# Nanobody substitutions against a thioredoxin-like fold domain-containing protein

The target is a thioredoxin-like fold domain-containing protein: MENKIYMLSTQSCTRCPIVKSQLADKNVDVEYVDVEETPDIAVEHGIMSVPAIIDNRQGDDTVYKGQMECMQFVGTLG

The starting nanobody, numbered sequentially along its chain: EVKLVESGGGLVQPGGSLRLSCAASGRTSAIKHTGWYRQTPGKQRDLVAGISSTGRLYYGDSVKGRFTISRDNTKNTVYLQMNSLKPEDTAVYYCAAFLPGYYDYTFFFYWGQGTQVTVSS

All structures and binding effects here are predicted by computation, not measured.

1. The binder's Ser52, in CDR2, hydrogen-bonds to the target's Glu37 and rests against it, so what does S52R do? The mutant ranks lower than the starting design, which remains the current lead. No reliable binding pose is predicted. Arginine might seem a natural partner for glutamate, but this position probably has too little room for it.

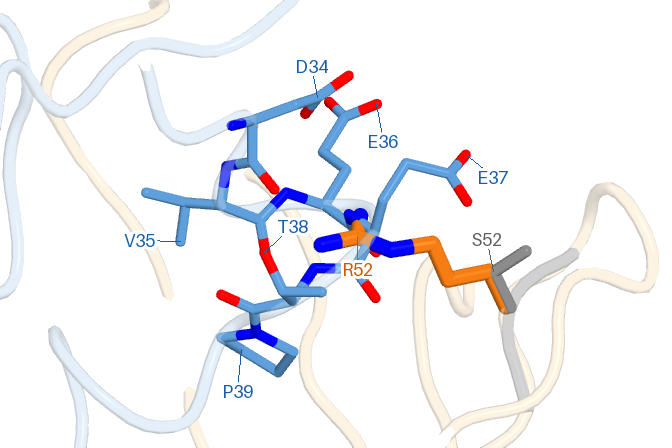
S52R overlaid on the lead's pose, with the old side chain in gray, the new one in orange and target residues Asp34 through Pro39 in blue. Each close-up shows one of several predicted models, with close polar atoms joined by dashes; some don't hold up in repeat predictions, and the text doesn't count them.

2. What happens when D104L replaces the CDR3 aspartate that hydrogen-bonds to the target's Thr14, including its backbone? Computed binding is about the same, and the substitution is not kept. Leu104 makes no steady contact, while the binder's Tyr105 gains a hydrogen bond to Thr14 and contacts with the target's Cys13 and Val50. These gains may offset the loss.

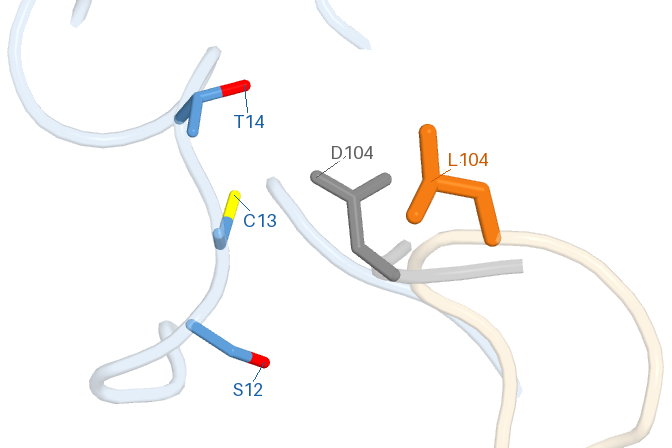
D104L beside target residues Ser12, Cys13 and Thr14.

3. His33 in CDR1 lies against the target's Pro39; how does H33L compare with the current lead? It is inferior by the score, and the nanobody cannot be placed with confidence. A flat histidine ring may fit against proline better than a branched leucine does, although there are no dependable new contacts to confirm this.

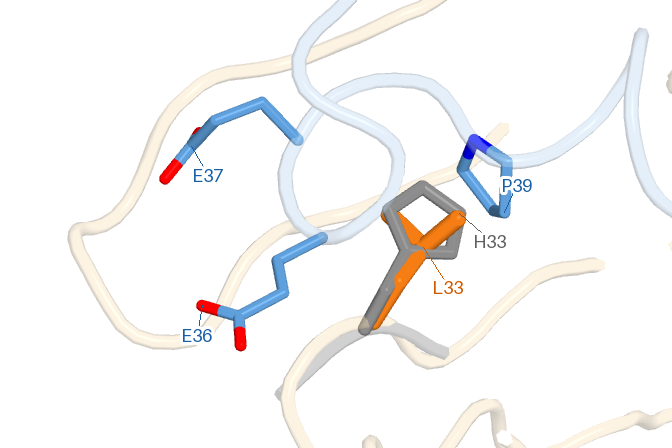
H33L overlaid on the lead's pose, near target residues Glu36, Glu37 and Pro39.

4. Phe107 in CDR3 nestles among the target's Val35, Ala42, Ile47, Met48 and Ser49, and its backbone hydrogen-bonds to that of Met48. What follows from F107D? Computed binding goes down sharply, and no credible pose emerges. The likely reason is that aspartate removes the ring that fills this largely nonpolar pocket and brings a charge that is costly to bury.

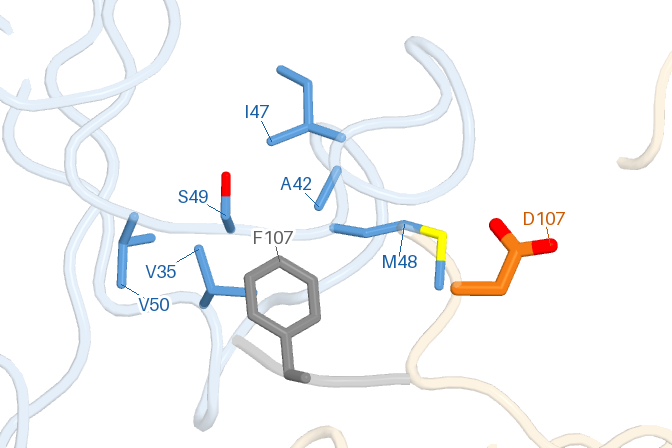
F107D overlaid on the lead's pose, among target residues Val35, Ala42 and Ile47 through Val50.

5. How does F107Q fare, with a neutral amide replacing the same ring between the target's Val35 and Met48? This mutant ranks lower, and its placement is uncertain. The penalty is milder than with aspartate, perhaps because glutamine is longer and uncharged, but a polar side chain still seems a poor match for these surroundings.

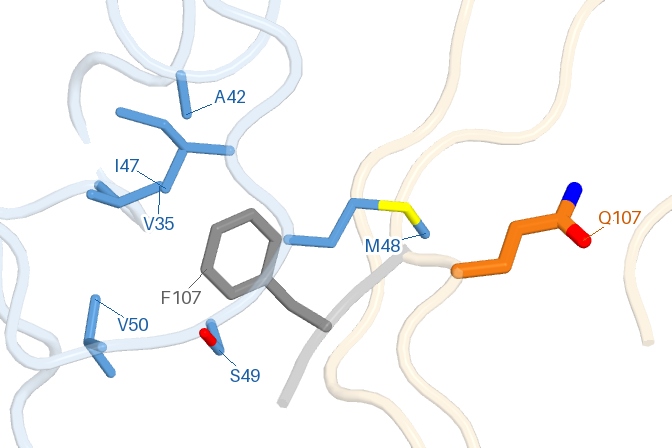
F107Q overlaid on the lead's pose, among target residues Val35, Ala42 and Ile47 through Val50.

6. Thr54 in CDR2 forms a hydrogen bond with the target's Glu37. What is the effect of removing its hydroxyl through T54L? The ranking is essentially unchanged, so the current lead keeps threonine. Leu54 only grazes the target's Gln11 and Glu37. The hydrogen bond appears dispensable, possibly because the binder's Ser52 also holds that glutamate.

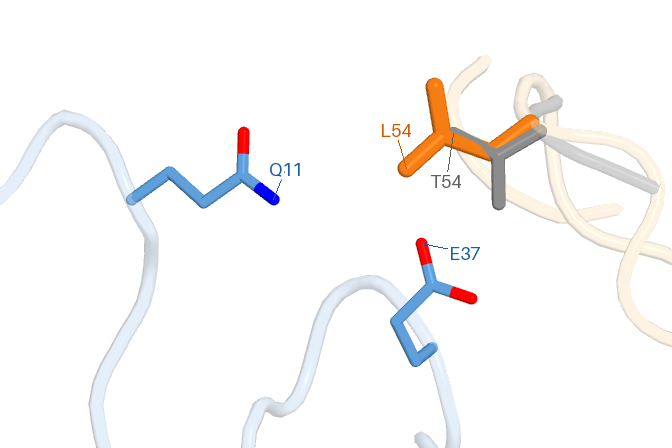
T54L with target residues Gln11 and Glu37.

7. Where does K32S rank, given that it shortens the CDR1 lysine lying against the target's Glu36? It ranks lower than the current lead and yields no trustworthy pose. Lysine plausibly supplies both reach and a positive charge beside this acidic stretch of the target, and serine offers neither.

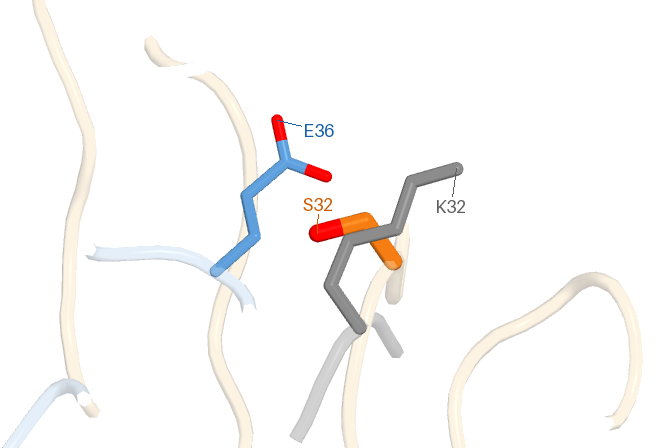
K32S with target residue Glu36.

8. Tyr58 in CDR2 has no steady contact with the target, so what comes of Y58D? Computed binding goes up by a large margin, and this mutant becomes the current lead. Asp58 only brushes the target's Glu37 and Thr38, but the binder's Thr54 now packs against Glu37, and its Arg56 against Thr38. Removing the bulky ring may let CDR2 settle closer. The contacts of Asp58 itself do not explain the gain, especially beside another negative charge.

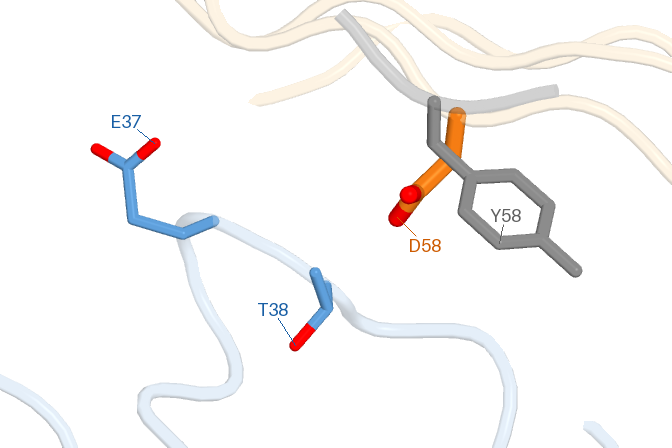
Y58D with target residues Glu37 and Thr38.

9. In the current lead, which now carries Y58D, Phe108 of CDR3 leans on the target's Met48. How does F108S compare? The two are about level by the score, and phenylalanine stays. Ser108 hardly reaches Met48, but the binder's Phe109 picks up contact with it, so a neighboring ring may cover for the missing one.

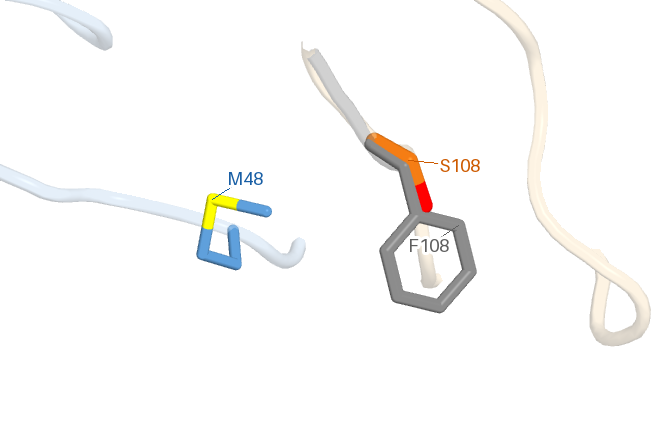
F108S with target residue Met48.

10. What does F107T do, placing a short, branched side chain where the CDR3 ring meets the target's Val35, Ala42 and Ile47 through Ser49? The mutant ranks far lower, with no convincing bound arrangement. Threonine has some nonpolar character, but it is probably too small and too polar to fill the space that phenylalanine occupies.

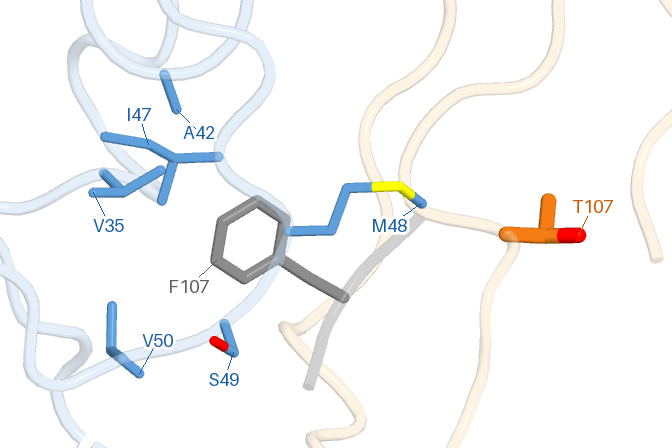
F107T overlaid on the lead's pose, among target residues Val35, Ala42 and Ile47 through Val50.

11. Arg56 in CDR2 lies along the target's Glu37 and Thr38; what results from R56K? Computed binding holds roughly steady, and the current lead retains arginine. Lys56 keeps the contact with Thr38 but not the one with Glu37. Either long, positively charged side chain seems adequate here.

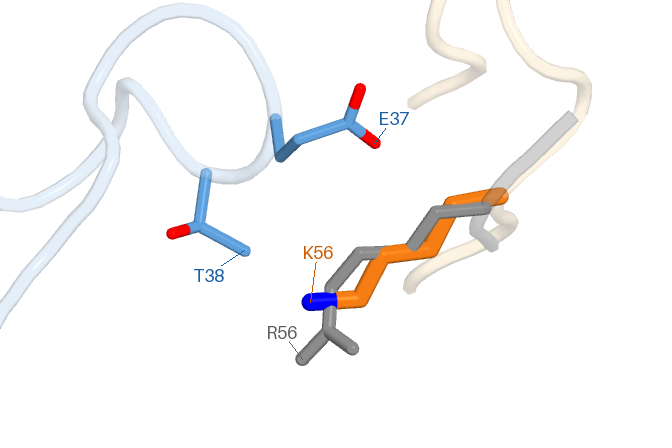
R56K with target residues Glu37 and Thr38.

12. Thr106 in CDR3 makes only glancing contact with the target's Met48 and Ser49. How does T106P turn out? It is far inferior by the score. Pro106 skims the same residues, but contacts shift elsewhere. The binder's Pro100 meets the target's Glu36, and its Asp104 gains a salt bridge to Arg15 while losing the hydrogen bond to the Thr14 backbone. In CDR2, Thr54 and Arg56 lose their packing against the target's Glu37 and Thr38, respectively. Proline restricts the backbone, so it may reshape CDR3 and alter how the whole nanobody sits.

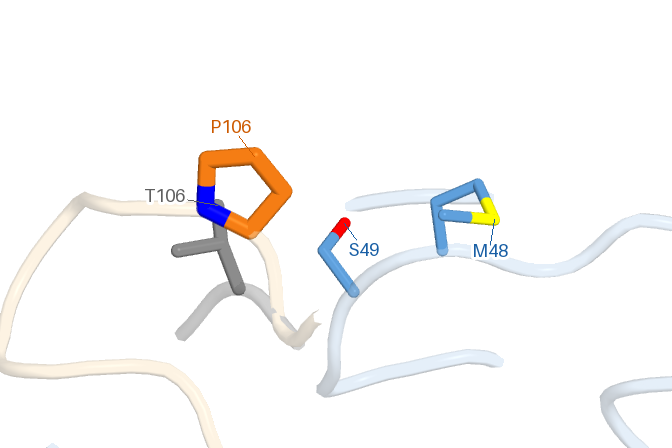
T106P with target residues Met48 and Ser49.

13. What happens with S52N, which puts a somewhat larger polar group in place of the CDR2 serine that touches and hydrogen-bonds to the target's Glu37? Computed binding goes down steeply. Asn52 keeps a hydrogen bond to Glu37 but no longer packs against it. The binder's Thr54 loses its hold on that glutamate, and its Arg56 gains a salt bridge there while leaving the target's Thr38. Together with S52R, this suggests that the loop needs a small residue at position 52 to fit closely.

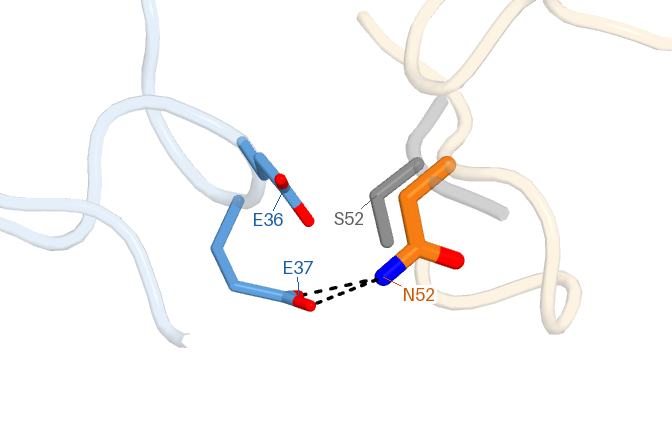
S52N with target residues Glu36 and Glu37.

14. The binder's Phe107 uses its ring in the pocket and its backbone to pair with the target's Met48. Where does F107P leave the design? It ranks far lower than the current lead, and the prediction settles on no reliable pose. Proline lacks both the aromatic ring and a backbone NH, so it may disturb the pairing as well as the packing. All the replacements at this position point to a need for nonpolar bulk.

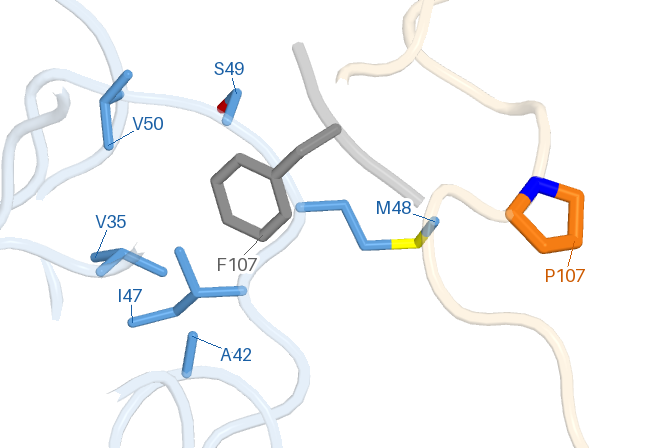
F107P overlaid on the lead's pose, among target residues Val35, Ala42 and Ile47 through Val50.

15. How does D104Y fare, with an aromatic ring replacing the CDR3 aspartate that hydrogen-bonds to the target's Thr14? By the score, the mutant is inferior. Tyr104 rests against Thr14 and hydrogen-bonds to it, though no longer to its backbone, and the binder's Phe109 gains contact with the target's Met48. Since leucine gives up the backbone bond with no clear penalty, the bulk of tyrosine is a likelier cause, but the contacts do not settle the matter.

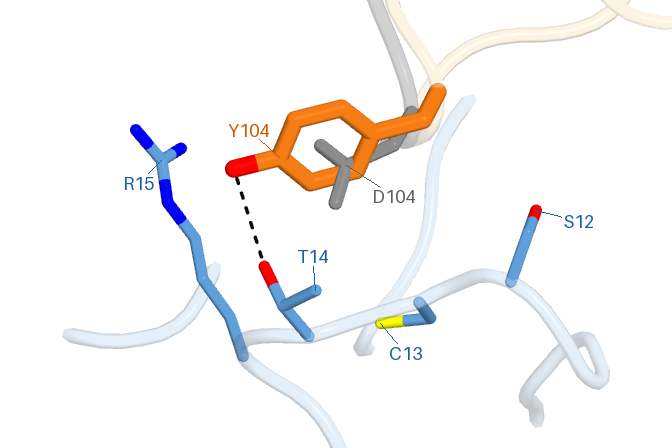
D104Y with target residues Ser12 through Arg15.

16. Tyr105 in CDR3 presses against the target's Arg15 and shares a backbone hydrogen bond with the target's Val50. What follows when Y105G removes its side chain? The mutant ranks higher and becomes the current lead. Gly105 keeps the bond to Val50, and the binder's Asp104 now packs against the target's Thr14. Contact with the target's Met48 passes from Phe108 to Phe109 of the binder. The backbone appears to be what matters here, and a flexible glycine may help the loop seat itself.

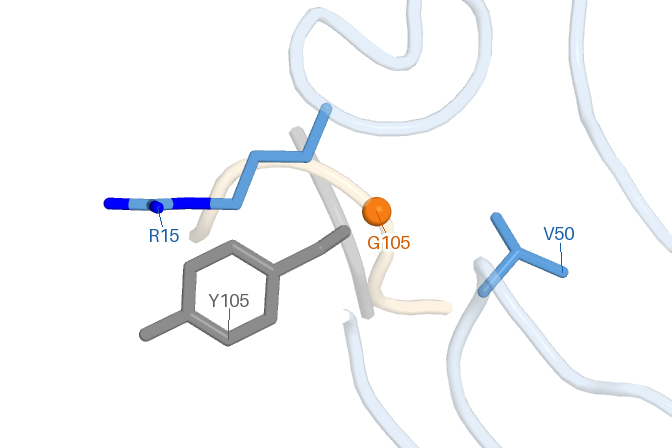
Y105G with target residues Arg15 and Val50.

The best design overall carries Y58D+Y105G and ranks far higher than the start, with moderate confidence in its predicted interface: EVKLVESGGGLVQPGGSLRLSCAASGRTSAIKHTGWYRQTPGKQRDLVAGISSTGRLDYGDSVKGRFTISRDNTKNTVYLQMNSLKPEDTAVYYCAAFLPGYYDGTFFFYWGQGTQVTVSS

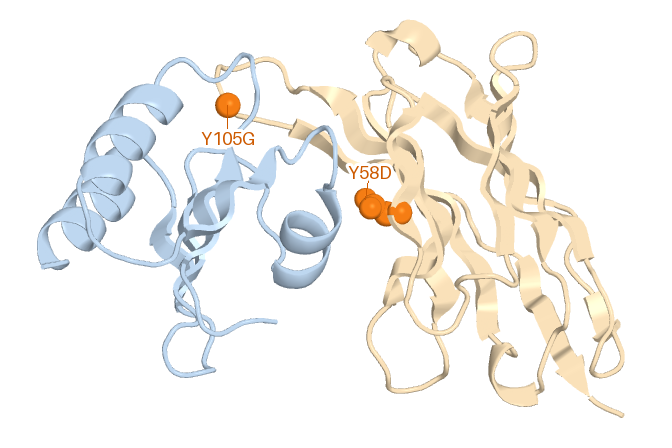
The whole final complex, with the target in pale blue, the binder in pale orange and the Y58D+Y105G substitutions as orange spheres.

Against this target, the predictions favor a large nonpolar side chain at binder position 107, where phenylalanine outranks every alternative tried in the pocket formed by Val35, Ala42 and Ile47 through Val50. Backbone hydrogen bonds from binder positions 105 and 107 to the target's Val50 and Met48 accompany that packing. Along the target's Glu36 to Pro39 stretch, the predictions favor a long, positive Lys32, the ring of His33 and a small, hydrogen-bonding Ser52. The binder's Tyr37, Leu47, Phe98, Phe109 and Trp111 also line the modelled interface, but their importance is untested.

Computed binding is better with aspartate at binder position 58 and glycine at 105 than with tyrosine at either, while T54L, R56K, D104L and F108S each make little difference. The predictions argue against small, polar or charged residues at 107, proline at 106 or 107, larger side chains at 52, tyrosine at 104, serine at 32 and leucine at 33.